# A nanobody against an arsenical resistance operon repressor domain

The binder covers the end of a helix and the following loop region of an arsenical resistance operon repressor domain protein from Lactobacillaceae. This surface combines charged side chains with a nonpolar patch of valine and proline.

Target sequence: MEQDNDQIIKLAKILADPLRFQALNLIKLGRDETCETPVNPDHPTSLCPTDLSHKMGINKTKLDYHLKVMVDNQIIHKYVHGIHTYYAPNLEGLKPLETWILNYK

Starting nanobody (VHH): QVQLQESGGGLVQAGGSLRLSCKASGITSSILRTTWYRQAPGKERELVALIIGSSVTITVDSVKGRFTISRDNVQNTVYLEMNNLKPEDTAVYYCNALDRRTGLEYWGQGTQVTVSS

Backbone model:
Amino acid sequence: MEQDNDQIIKLAKILADPLRFQALNLIKLGRDETCETPVNPDHPTSLCPTDLSHKMGINKTKLDYHLKVMVDNQIIHKYVHGIHTYYAPNLEGLKPLETWILNYK
Amino acid sequence: QVQLQESGGGLVQAGGSLRLSCKASGITSSILRTTWYRQAPGKERELVALIIGSSVTITVDSVKGRFTISRDNVQNTVYLEMNNLKPEDTAVYYCNALDRRTGLEYWGQGTQVTVSS
Repeated sequence: MEQDNDQIIKLAKILADPLRFQALNLIKLGRDETCETPVNPDHPTSLCPTDLSHKMGINKTKLDYHLKVMVDNQIIHKYVHGIHTYYAPNLEGLKPLETWILNYK
Repeated sequence: QVQLQESGGGLVQAGGSLRLSCKASGITSSILRTTWYRQAPGKERELVALIIGSSVTITVDSVKGRFTISRDNVQNTVYLEMNNLKPEDTAVYYCNALDRRTGLEYWGQGTQVTVSS
């Protein structure tokens, strides 16, 4: 319980950044018709940061910083296929926050 | 707000064919993606094929060339055509729809496919 509180606070701080919040929502939706990079056949809905930066209208270097924060905190998964990197949701990563919300709603 | 109903499963001999349907009802205009999954007893659920929008399709290697996914936008139905079926294709097949507007996923109840040797 005490460790869960620290994790909940950390998750909230990470999600409070508008760019990370936007990126996470787009990663949850995943690949769409506008994506130009090759499909990762092992994770076919995962998003390459090239497509994600185009969707968000920000430079890739700025985006990569925010993606690393979310990977390091287990909010998203990073996959490598060929020369490309892909991101997908980690369904377990926000579980502590979900549980906390359900107990207080 | 979206309900999915699978149909078309059944018992079939190895080498045979089946066509599964996933009919969507409710507020379906913003569905981005429909995905077929399958789950055999004692195994984890696995992705089989998906369609993004009306025409971008992806199938996993284990069924490539045998299974085809397609969409009928008038009927709000996604099909999985399964040819040259093998006993290892035996599973409950589920369809899943992702709503672009809400990010919510909806699941059908599943349809059993049994392939006898």

The structures here are models, so every effect on binding is a prediction, not a measurement. Residues are numbered sequentially along each chain, without an antibody numbering scheme.

The target offers Lys28 and Leu29 in the helix, a charged run of Arg31, Asp32 and Glu33, and a patch around Val39, Pro44 and Thr45. Each variant is compared with the parent sequence, the best design up to that point. Substitutions always refer to the binder.

## CDR1 and CDR2 at the charged loop

After Ile52→Tyr in CDR2, the predicted affinity is higher. Isoleucine packs against target Arg31, Asp32 and Glu33. Tyrosine keeps these contacts and adds a hydrogen bond to Arg31, so a ring with a polar tip seems to suit this loop. Binder Leu32 also reaches target Leu29, and binder Arg100 adds a salt bridge with target Asp32. This variant becomes the parent sequence.

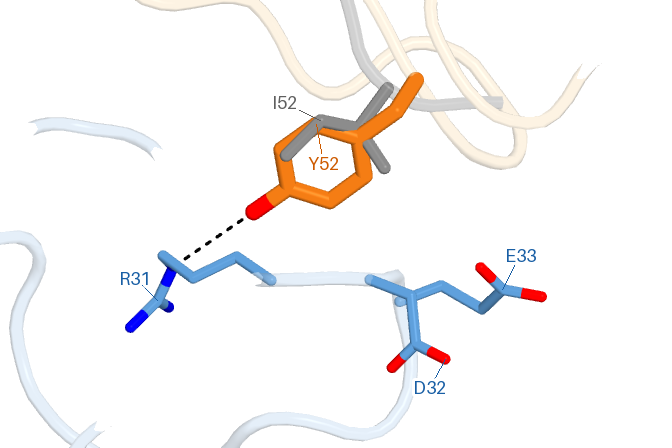
Ile52→Tyr beside target Arg31, Asp32 and Glu33, with the old side chain in gray, the new one in orange and the target residues in blue. Only one of the repeated predictions is pictured each time, with dashes for its possible hydrogen bonds; some don't hold up in repeat predictions, and the text doesn't count them.

The predicted change in binding for Leu32→Phe + Leu50→Met is a decrease. In CDR1, Phe32 keeps leucine's contact with target Asp32 but loses Leu29. In CDR2, Met50 rests on target Pro44 and Thr45, which leucine only grazes. Binder Ile58, however, leaves target Pro44, and binder Glu105 loses its salt bridge with target Lys28. These losses may outweigh the closer packing, and the parent stays.

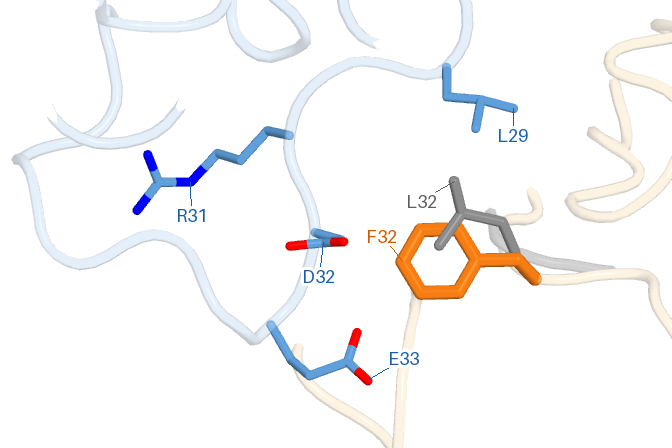
Leu32→Phe near target Leu29, Arg31, Asp32 and Glu33.

Following Tyr52→Lys, modeled binding is greatly reduced. The variant has no reliable placement on the target. Lysine might seem suited to target Asp32 and Glu33, but it removes the ring and probably brings a positive charge close to target Arg31, tyrosine's hydrogen-bond partner.

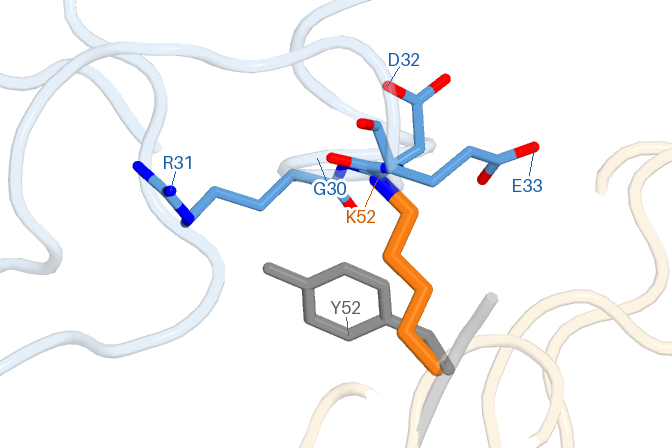
Tyr52→Lys laid onto the parent's pose, with target Gly30 through Glu33.

The expected outcome for Arg33→Thr + Asp99→Thr is a large loss. The binding mode becomes uncertain. In the parent, Arg33 of CDR1 hydrogen-bonds to the backbone of target Leu29 and Arg31 and lies against Thr45, whereas Asp99 of CDR3 only brushes target Leu29. Threonine is probably too short to replace arginine, though the two substitutions cannot be separated.

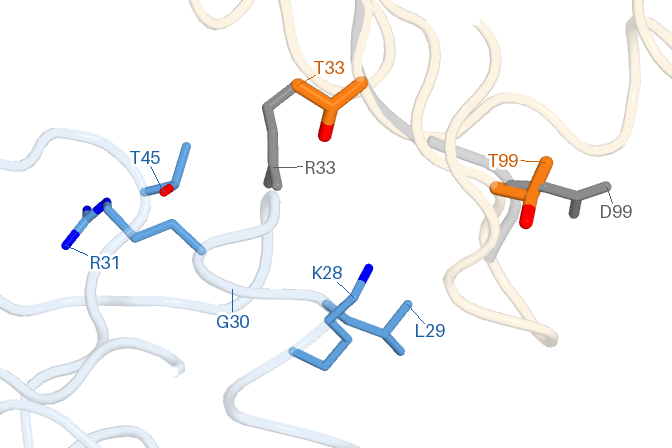
Arg33→Thr + Asp99→Thr on the parent's pose, with target Lys28 through Arg31 and Thr45.

After Leu32→Tyr + Gly103→Ser, the predicted affinity is lower. Tyr32 stays on target Asp32 and bonds to the backbone of Glu33, but gives up Leu29. In CDR3, Ser103 keeps glycine's backbone hydrogen bond to target Lys28. Binder Ser54 and Val56 gain contacts with target Glu33, while binder Arg100 loses its salt bridge there and binder Arg33 loses its bond to the target's Arg31 backbone. The new contacts apparently do not repay the lost ones.

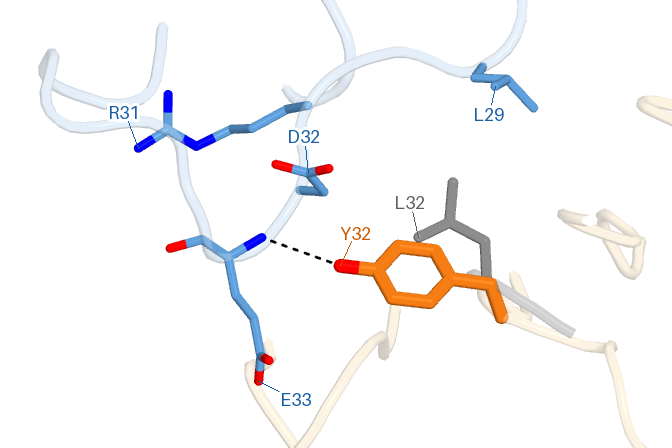
Leu32→Tyr near target Leu29, Arg31, Asp32 and Glu33.

The computed change for Leu32→Thr + Arg33→Trp is a steep decrease in binding. No dependable complex emerges. Threonine offers less nonpolar surface for target Leu29, and rigid tryptophan is unlikely to reproduce arginine's bonds to the target backbone.

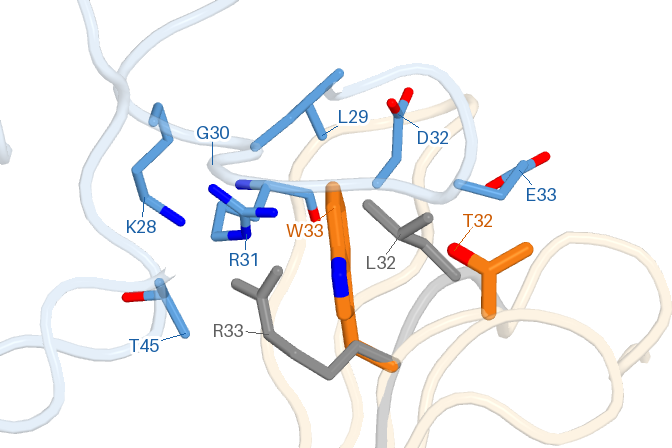
Leu32→Thr + Arg33→Trp on the parent's pose, with target Lys28 through Glu33 and Thr45.

## The helix end and the neighboring loop

Following Leu32→Ile + Gly103→Gln + Glu105→Asp, predicted binding is much reduced. Ile32 loses target Asp32 and only skims Leu29. Gln103 exchanges the backbone bond to target Lys28 for faint contacts with Asn25, Lys28 and Leu29. Asp105 preserves the salt bridge with target Lys28, which points tentatively to the other two positions as the cause.

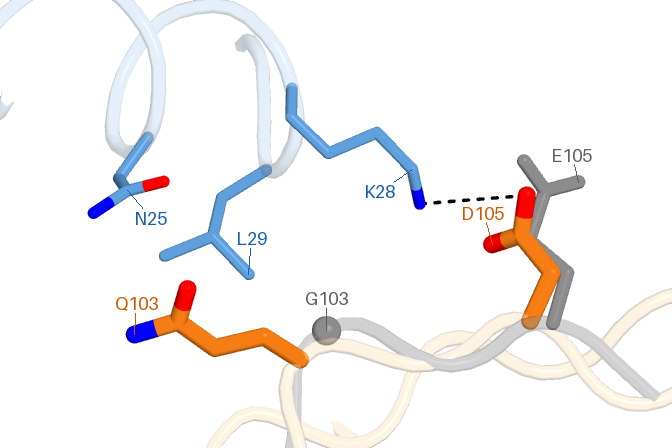
Gly103→Gln + Glu105→Asp beside target Asn25, Lys28 and Leu29.

Relative to the parent sequence, Arg33→Thr + Tyr52→Phe gives a large predicted loss. The model finds no convincing placement. The pair removes both arginine's backbone-binding group and the hydroxyl available to target Arg31, plausibly loosening the loop at two points.

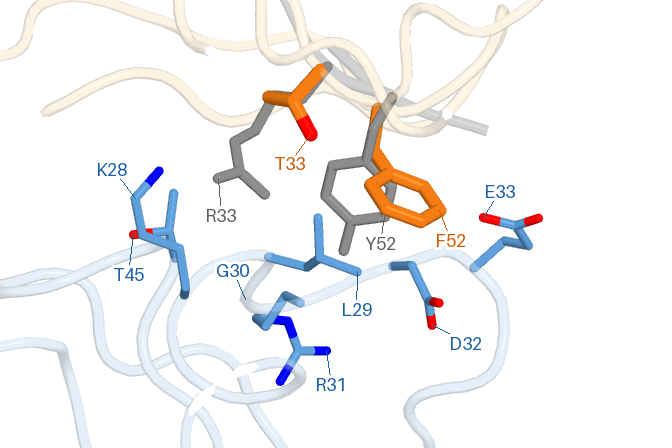
Arg33→Thr + Tyr52→Phe on the parent's pose, with target Lys28 through Glu33 and Thr45.

After Tyr52→Phe + Gly53→Met + Arg100→Thr, the modeled affinity is far lower. Phe52 still lies against target Arg31 and Asp32, but loses the hydrogen bond and the Glu33 contact. Met53 makes no lasting contact where glycine grazes target Glu33. Thr100 just brushes target Leu29 and cannot replace the salt bridges with Asp32 and Glu33. Binder Arg33 also lets go of the target's Arg31 backbone, so much of the polar network is gone.

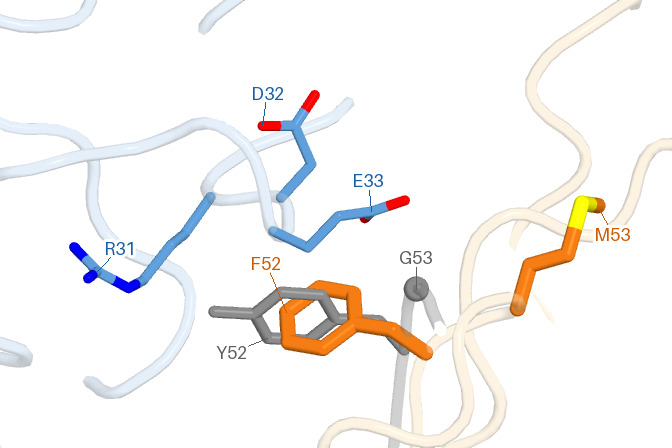
Tyr52→Phe + Gly53→Met beside target Arg31, Asp32 and Glu33.

The predicted change in binding for Leu104→Val is essentially none. Neither side chain at this CDR3 position touches the target consistently, which likely explains the indifference. The parent keeps leucine.

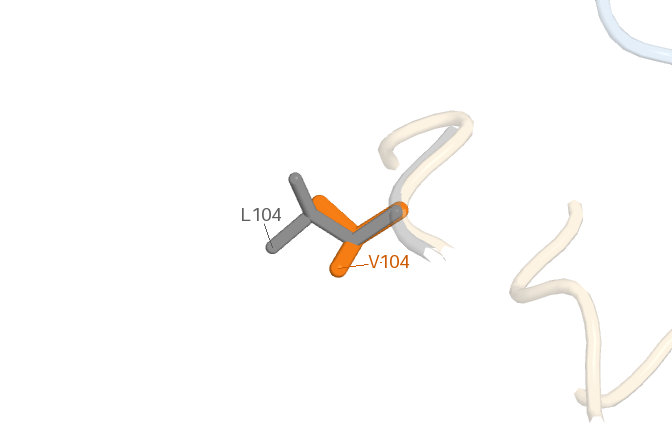
Leu104→Val, with no target residue close enough to be drawn.

Following Arg33→Trp + Glu105→Tyr, computed binding is sharply reduced. The complex cannot be modeled with confidence. Aromatic rings replace both the arginine that holds the target backbone and the negative charge paired with target Lys28, and either loss could contribute.

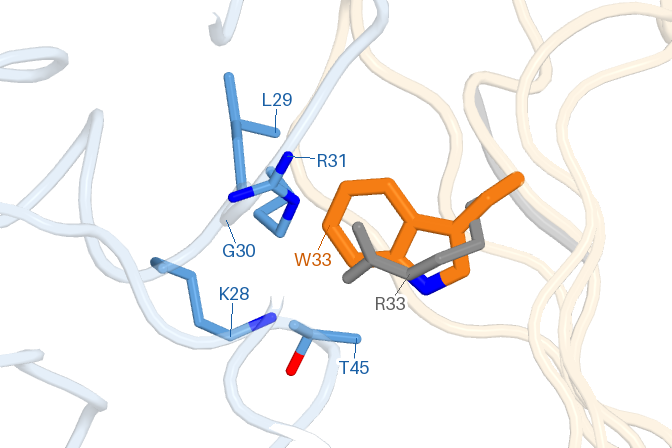
Arg33→Trp on the parent's pose, with target Lys28 through Arg31 and Thr45.

The expected outcome for Tyr52→Arg + Leu98→Met is a large loss. The binder's placement is again unreliable. Like lysine, arginine at position 52 may be repelled by target Arg31. The effect of methionine at CDR3 position 98, where leucine sits against target Leu29, cannot be read separately.

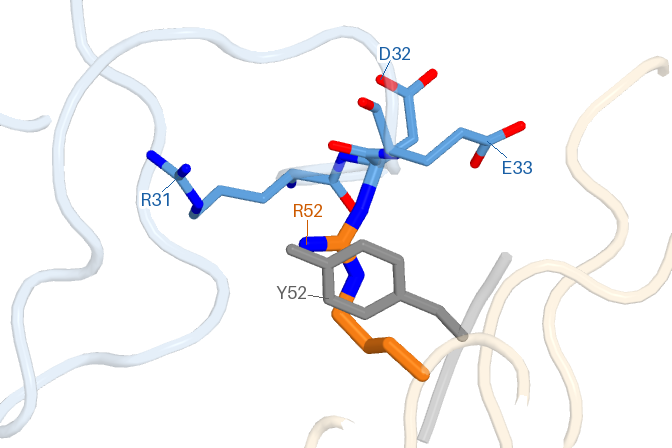
Tyr52→Arg beside target Arg31, Asp32 and Glu33.

## The proline patch and the wider interface

After Arg33→Glu + Ile58→Val + Arg100→Leu, the predicted affinity is far lower. No trustworthy binding mode remains. Glutamate cannot donate arginine's hydrogen bonds to the target backbone, and leucine cannot form salt bridges with target Asp32 and Glu33. Valine also shortens the CDR2 side chain covering target Val39 and Pro44.

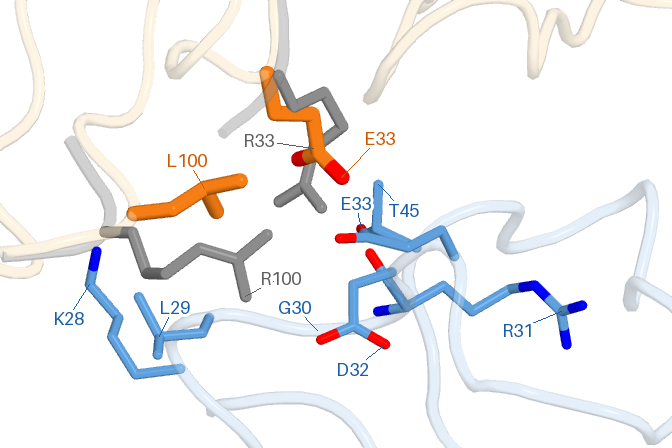
Arg33→Glu + Arg100→Leu on the parent's pose, with target Lys28 through Glu33 and Thr45.

The modeled change in binding for Leu32→Phe + Val56→Leu + Ile58→Phe is an increase. Phe32 this time retains both target Leu29 and Asp32. In CDR2, Leu56 reaches target Glu33, where valine has no stable contact, and Phe58 adds target Pro41 to Val39 and Pro44. Aromatic rings often pack well against proline, so broader coverage is a plausible reason, although no substitution is isolated. All three enter the parent sequence.

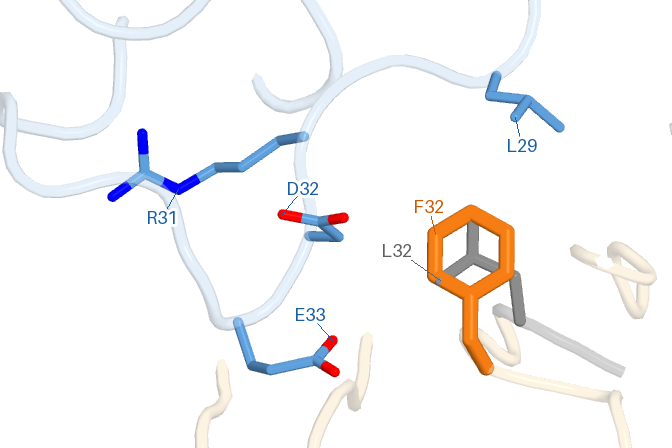
Leu32→Phe with target Leu29, Arg31, Asp32 and Glu33.

Following Phe32→Ala + Arg33→Tyr + Tyr52→Ile, predicted binding is greatly reduced. The model yields no credible arrangement. Alanine is probably too small to span target Leu29 and Asp32, tyrosine lacks arginine's multiple hydrogen-bond donors, and isoleucine cannot hydrogen-bond through its side chain to target Arg31.

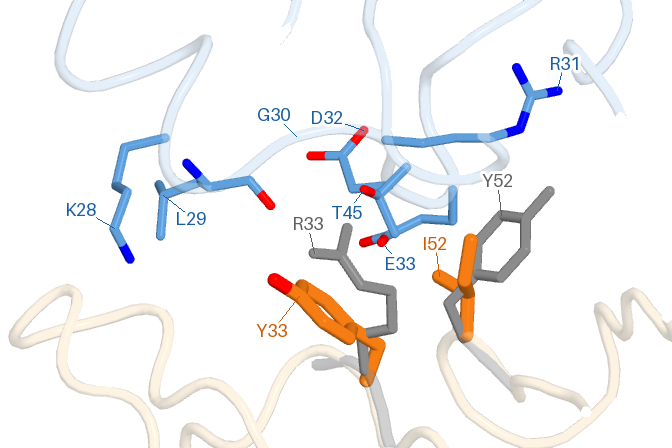
Arg33→Tyr + Tyr52→Ile on the parent's pose, with target Lys28 through Glu33 and Thr45.

Against the parent sequence, the computed outcome for Leu50→Met + Leu98→Ile is a gain. Met50 settles on target Pro44, which leucine only grazes, while Ile98 keeps the contact with target Leu29. Closer packing may help, but Met50 also appears in an earlier, unfavorable pair, so the benefit may depend on its surroundings or come from Ile98. Both are carried forward.

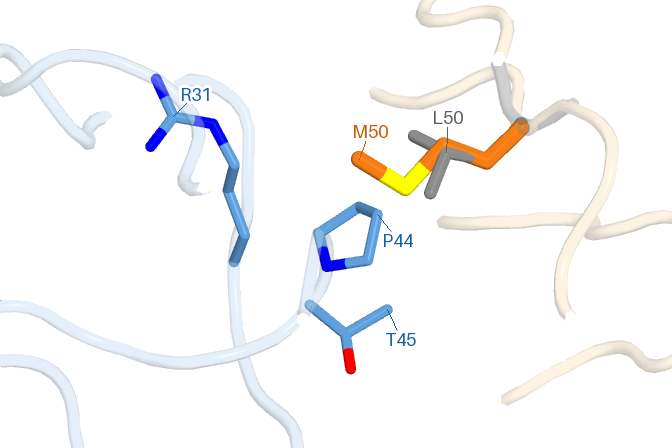
Leu50→Met near target Arg31, Pro44 and Thr45.

After Arg33→Gln + Gly53→Ser + Gly103→Val, the expected affinity is far lower. The binder has no well-defined position. Glutamine can donate hydrogen bonds but lacks arginine's reach and charge. Replacing the glycines may also crowd target Glu33 or disturb the backbone bond to target Lys28.

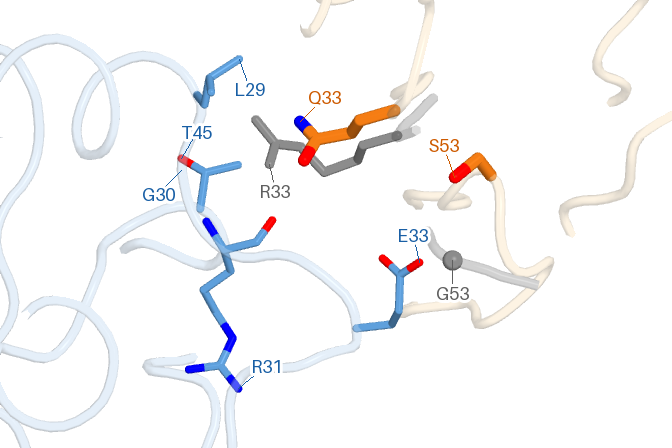
Arg33→Gln + Gly53→Ser near target Leu29, Gly30, Arg31, Glu33 and Thr45.

## What the target wants from a binder

The best design carries Leu32→Phe + Leu50→Met + Ile52→Tyr + Val56→Leu + Ile58→Phe + Leu98→Ile. It is predicted to bind far better than the starting nanobody, with a confidently modeled interface.

Final sequence: QVQLQESGGGLVQAGGSLRLSCKASGITSSIFRTTWYRQAPGKERELVAMIYGSSLTFTVDSVKGRFTISRDNVQNTVYLEMNNLKPEDTAVYYCNAIDRRTGLEYWGQGTQVTVSS

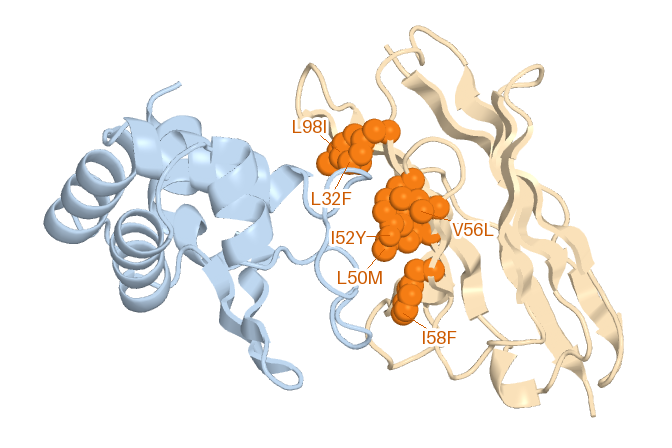
The final complex, with the target in pale blue, the binder in pale orange and side chains that differ from the start as orange spheres.

At the charged loop, the predictions favor binder Arg33 for bonding to the target backbone, Tyr52 for packing and hydrogen bonding at target Arg31, and Arg100 for pairing with target Asp32 and Glu33. Every variant that replaces binder Arg33 loses a reliable pose, although each also carries other substitutions.

Around this polar center, they favor nonpolar packing. Binder Phe58, Met50 and framework Leu47 cover the proline patch, and Leu56 rests on target Glu33. Leucine or isoleucine at binder position 98 meets target Leu29, while leucine or phenylalanine at position 32 does best when it touches both target Leu29 and Asp32. Binder Gly103 supplies a backbone bond to target Lys28.

The predictions argue against a positive charge at binder position 52, against removing the arginine at 33 or 100, and against combinations that put a bulky residue at 103 or trade the established polar bonds for new contacts elsewhere.